# Mutations at the interface of a minibinder with an RNA signal recognition particle protein

The target was the RNA signal recognition particle protein from Pseudomonadota.

Target sequence: MSYIDGFVIAVPTANKQKFIDHANNADSMFVEMGATRVVECWGDDIPDGSSTDFRKAVKASDDESVVLSWIEWPDKATRDAGMAKLEAMMENPEQADPRMDPVKNPMPFDGKRMIFGGFEPVVTLDG

Starting binder: SKKELLEEIKKLYKEFKELVGNKSPILMFVISNSRQILKINPEEPSDELLEDFISLLKEFIERKRRAQQ

All structures and binding effects were predicted computationally, not measured.

## Helix 2 and its flanking loops

Round 1 introduced K23L/Q36M/I37R. Binder K23 had formed a salt bridge with target E87, while Q36 lay against target M100, D101 and P102, and I37 against P102. The variant showed a large loss in predicted affinity. L23 moved to target R79 and F116, M36 gave up D101 for M90 and A96, and R37 stayed on P102. Losing polar partners may have contributed, but no mutation was isolated.

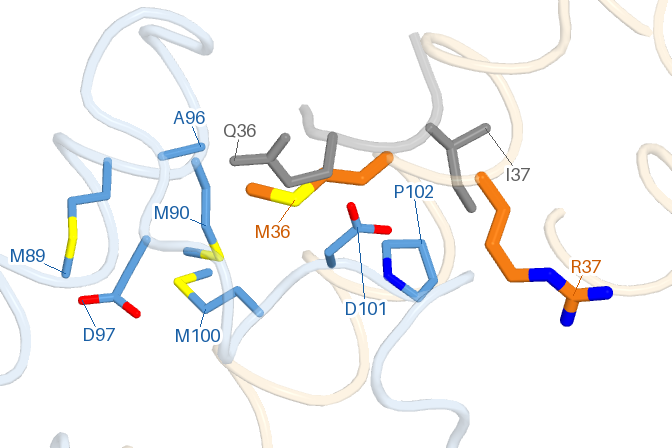
Q36M/I37R near target M90, M100, D101 and P102, with old side chains in gray, new ones in orange and target residues in blue. Throughout, dashed lines are the polar contacts of just the one model drawn; some don't hold up in repeat predictions, and the text doesn't count them.

Round 2 tested K23R/I31V/E59D. Binder K23 had paired with target E87, I31 grazed M90, and E59 touched K112. The model indicated much weaker binding than for the current lead, still the starting binder. No reliable complex emerged, leaving the effect of these conservative changes unexplained.

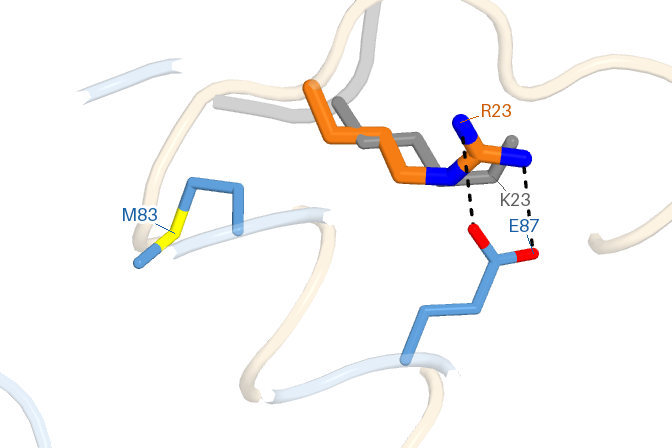
K23R beside target M83 and E87.

Round 3 combined M28Q/K39R. Binder M28 had rested against target M83, L86 and E87, while K39 only brushed N92, P93 and Q95. The pair was predicted to favor complex formation and became the current lead. Q28 kept the methionine's partners. R39 hydrogen-bonded to the backbone of target M90 and E91 and contacted P93, and binder Q36 gained a hydrogen bond to target D101. Arginine's reach and multiple donors plausibly suited the carbonyls at this helix end, although Q28 may also have helped.

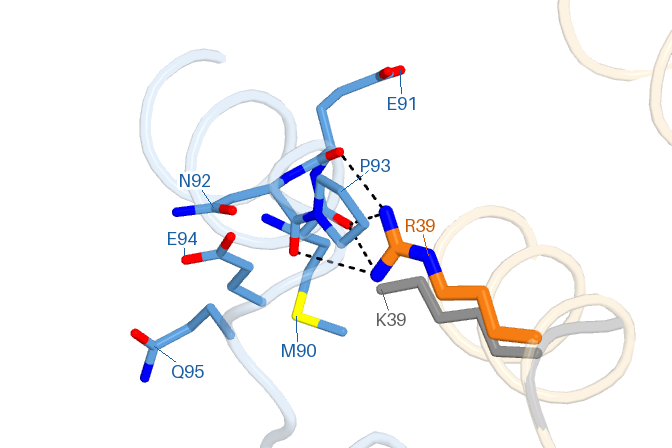
K39R beside target M90, E91, N92 and P93.

Round 4 introduced R35P/P45D. In the current lead, binder R35 formed a salt bridge with target E91, and P45 touched V103. Binding was predicted to weaken sharply, and the binder could not be placed reliably. Proline may have disrupted helix 2, and aspartate would be a poor partner for valine.

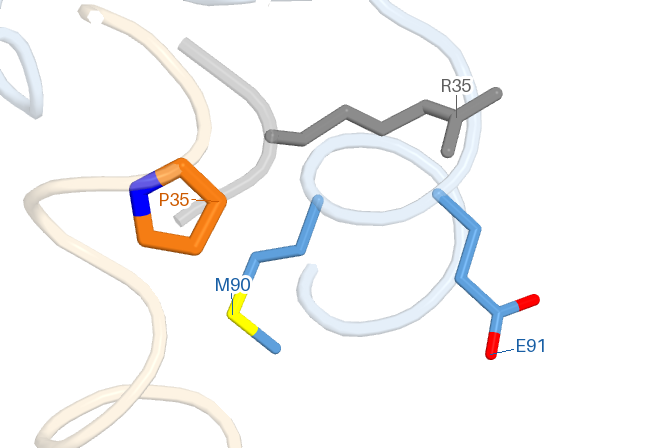
R35P beside target M90 and E91.

## The face toward target M100–V103

Round 5 tested S32G/S46T. Binder S32 had sat against target M90 and M100, whereas S46 had no consistent partner. Predicted affinity was about level with the current lead, which was retained. G32 only skimmed the methionines, and T46 stayed out of contact. Binder Q36 lost its hydrogen bond to target D101, suggesting that neither this bond nor the serine side chain was essential.

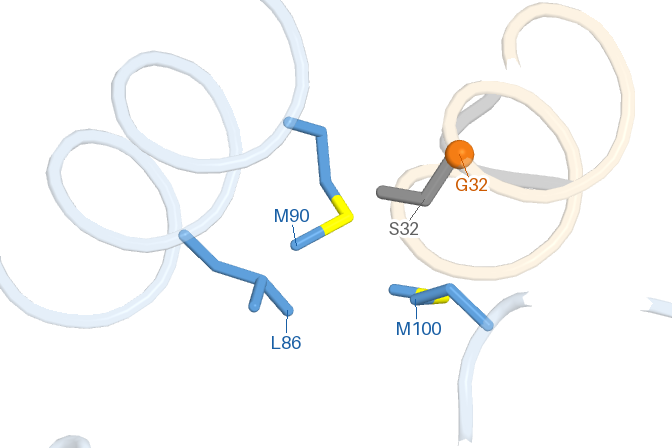
S32G among target L86, M90 and M100.

Round 6 paired I26F/N33Q. Binder I26 had contacted target F7, M114 and F116, and N33 touched P102. The model indicated near parity in affinity, so neither mutation was kept. F26 exchanged target F7 for M107, while Q33 added M100 and a hydrogen bond to the N105 backbone. Binder Q36 lost its bond to target D101, and R35 switched from E91 to E87, so gains and losses may have canceled.

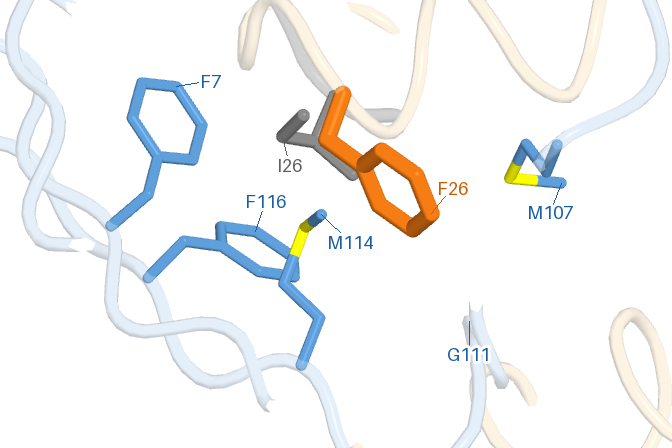
I26F among target F7, M107, M114 and F116.

Round 7 introduced P25L/Q36S/R63F. Binder P25 had nestled among target D5, F30, I71 and M83, Q36 hydrogen-bonded to D101, and R63 to the backbone of K112 and M114. The set was predicted to strongly disfavor complex formation, and its placement was uncertain. Leucine may have crowded the proline's site, and phenylalanine has no side-chain donors to replace those of arginine.

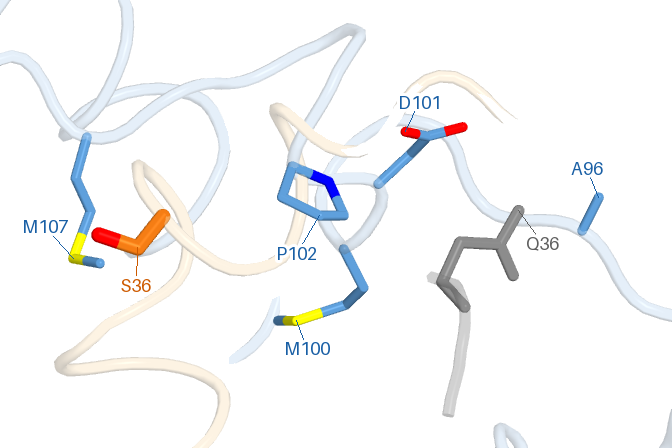
Q36S near target M100, D101 and P102, with the variant overlaid on the earlier design's pose.

Round 8 tested L27V/Q36D/E44I. Binder L27 had leaned on target F116, Q36 on D101 and P102, and E44 on V103. Binding was computed to weaken greatly. V27 no longer held F116, D36 kept only P102, and I44 stayed on V103. Valine was probably too short, and aspartate may have been repelled by target D101.

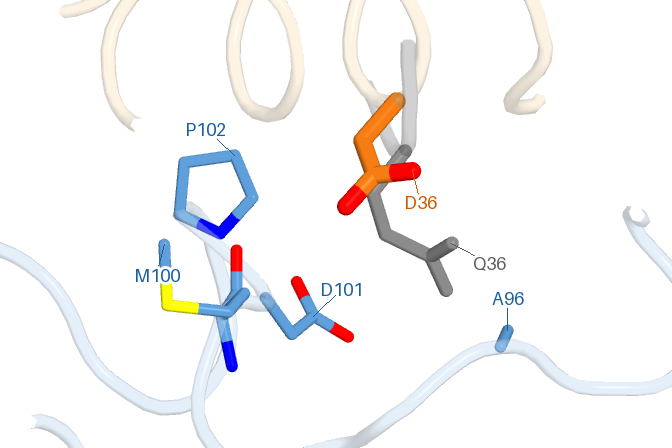
Q36D near target M100, D101 and P102.

Round 9 combined N33Q/I40K. Binder N33 had touched target P102, while I40 lay at the fringe of D101 and V103. Predicted affinity was essentially unchanged, and the current lead stood. Q33 kept P102, and K40 contacted V103 and formed a salt bridge with D101. That bridge may only have offset the lost links from binder R35 to target E91 and from Q36 to D101.

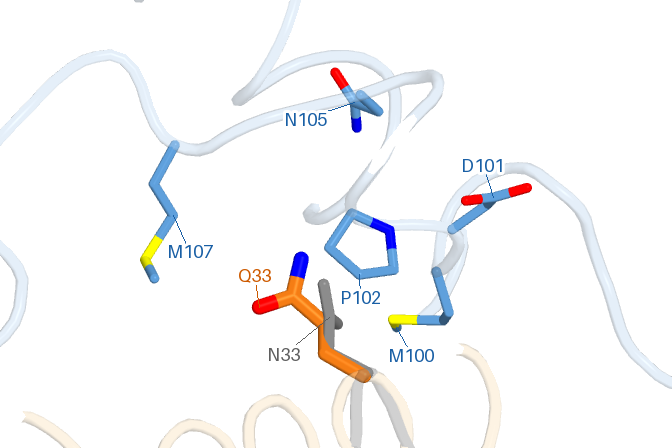
N33Q near target M100, P102 and N105.

## The ends of helix 2 and the helix 3 contacts

Round 10 introduced N22K/I26F/S32E. Binder N22 had grazed target M83, I26 met F7, M114 and F116, and S32 lay against M90 and M100. The model indicated a large loss of affinity and gave no dependable binding geometry. Because I26F had been tolerated in round 6, suspicion fell on K22 or on E32, a charge placed between methionines.

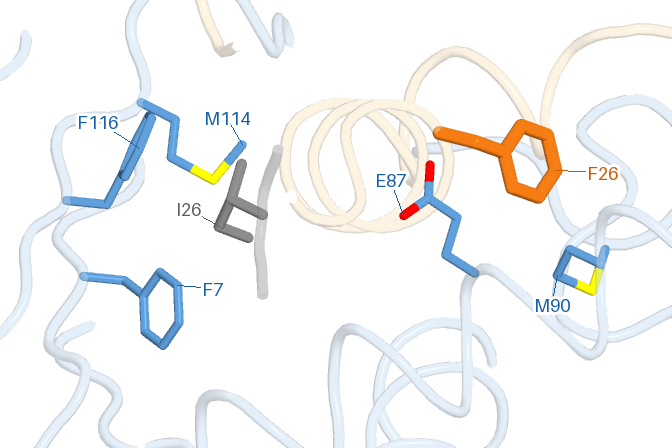
I26F near target F7, M114 and F116, with the variant overlaid on the earlier design's pose.

Round 11 tested E44Q/R63T. Binder E44 had touched target V103, and R63 bonded to the backbone of K112 and M114. The pair was predicted to strongly disfavor binding, with no well-defined complex. Threonine probably could not reach those backbone groups, consistent with round 7, although an effect of Q44 could not be excluded.

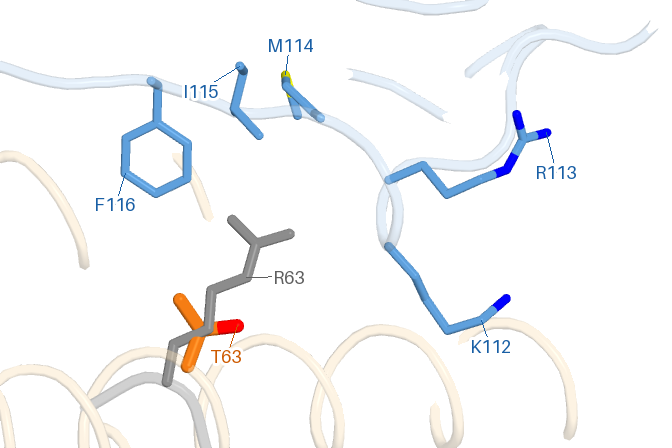
R63T near target K112, R113 and M114, with the variant overlaid on the earlier design's pose.

Round 12 introduced N22D/I26G/F29L. Binder N22 had brushed target M83, I26 contacted F7, M114 and F116, and F29 sat among H22, A26, M100 and M107. Binding was expected to weaken substantially, and the binder's position was unresolved. Shrinking neighboring hydrophobic side chains likely left this surface underfilled, and glycine may also have loosened the helix.

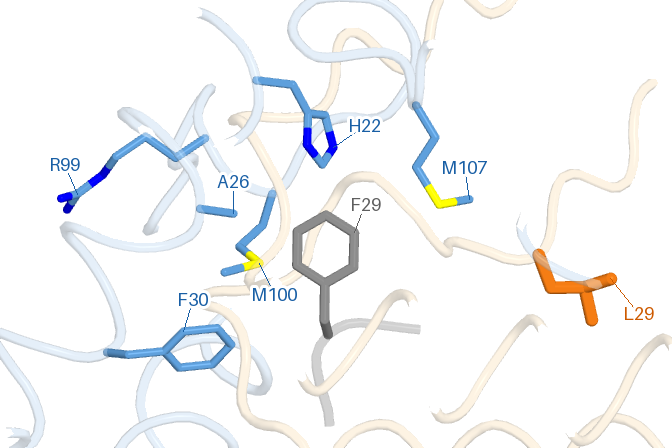
F29L among target H22, A26, M100 and M107, with the variant overlaid on the earlier design's pose.

Round 13 paired N33D/R39G. Binder N33 had touched target P102, and R39 bonded to the M90 and E91 backbone beside P93. Predicted affinity fell steeply. D33 stayed on P102, but G39 had no lasting contact, and binder Q36 lost target D101. Removing the arginine's hydrogen bonds and adding negative charge near D101 were both plausible causes.

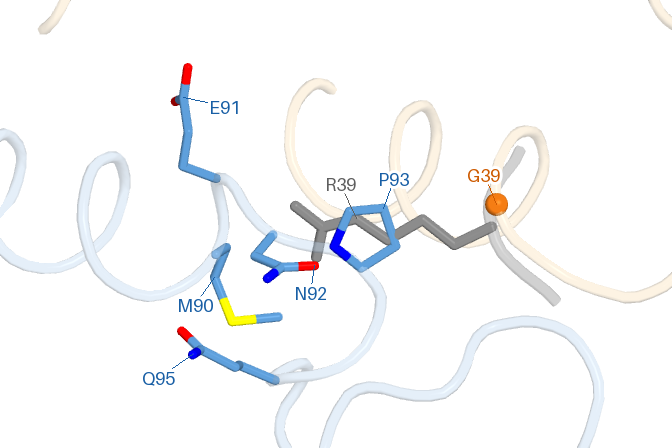
R39G beside target M90, E91 and P93.

Round 14 combined I26F/S55E/F60L. Binder I26 had met target F7, M114 and F116, S55 touched K112, and F60 rested on F116. The model indicated a gain in affinity, and this variant became the current lead. F26 again traded F7 for M107, E55 and L60 kept their predecessors' partners, and binder N33 gained a hydrogen bond to the target M100 backbone. E55 may have complemented the charge of K112, although no salt bridge appeared, and the smaller L60 may have accommodated F26. Their contributions were not separated.

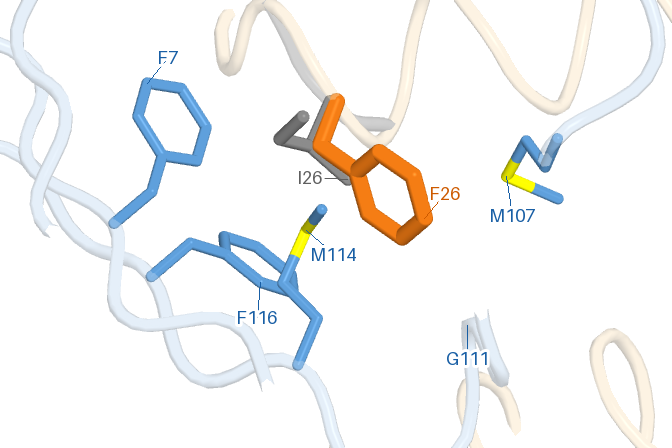
I26F among target F7, M107, M114 and F116.

Round 15 tested S32K/R39K. Binder S32 had contacted target M90 and M100, while R39 bonded to the M90 backbone and touched P93. The pair was predicted to disfavor complex formation relative to the new lead. K32 additionally reached target M29 and L86, but K39 lost the hydrogen bond and only grazed P93 and A96. The extra contacts probably did not repay a charge in nonpolar surroundings or the loss of arginine.

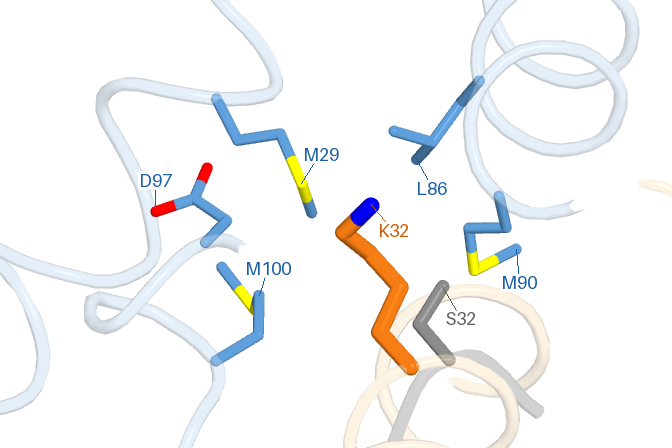
S32K among target M29, L86, M90 and M100.

Round 16 introduced L27R/E44Q/E55F. Binder L27 had rested on target F116, E44 skimmed V103, and E55 touched K112. Binding was predicted to weaken markedly, and no trustworthy arrangement was obtained. The variant lost a nonpolar partner for F116 and an acid beside K112, either of which could have mattered. Q44, shared with round 11, also remained suspect.

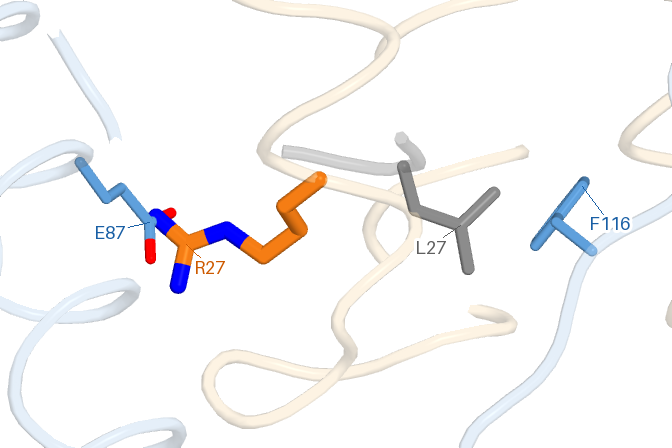
L27R near target E87 and F116, with the variant overlaid on the earlier design's pose.

## The complete interface

The best design came from round 14 and carried I26F/M28Q/K39R/S55E/F60L. It was predicted to bind far better than the starting binder, with a confidently modeled interface.

Final binder: SKKELLEEIKKLYKEFKELVGNKSPFLQFVISNSRQILRINPEEPSDELLEDFIELLKELIERKRRAQQ

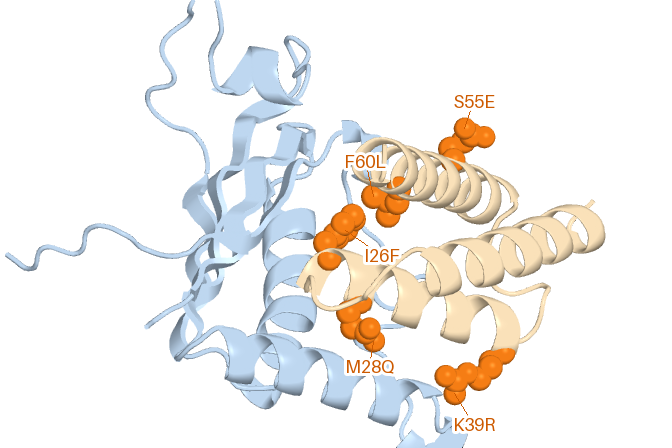
The whole final complex, with the target in pale blue, the binder in pale orange and side chains that differ from the start as orange spheres.

The predictions favored a nonpolar center on helix 2: compact P25 against target F30, I71 and M83, aromatic F29 against H22, A26, M100 and M107, and a large hydrophobic residue at binder position 26 against M114 and F116. Leucines at binder positions 27 and 60 also covered target F116. Position 32 suited a small, uncharged residue between target M90 and M100.

Around that center, the predictions favored long polar side chains. Binder R39 and R63 donated hydrogen bonds to the target backbone at M90 and at K112 and M114, respectively, while R35 paired with target E91. Neutral amides suited binder positions 28, 33 and 36, and E55 and E59 flanked target K112.

Changes to avoid, as judged from variants with several mutations each, included shrinking the nonpolar side chains on helix 2, placing proline in its middle, charging position 32, adding aspartate at 33 or 36 near target D101, and replacing R39 or R63. Every variant that altered binder N22, K23 or E44 also lost predicted affinity, although their roles remained unclear.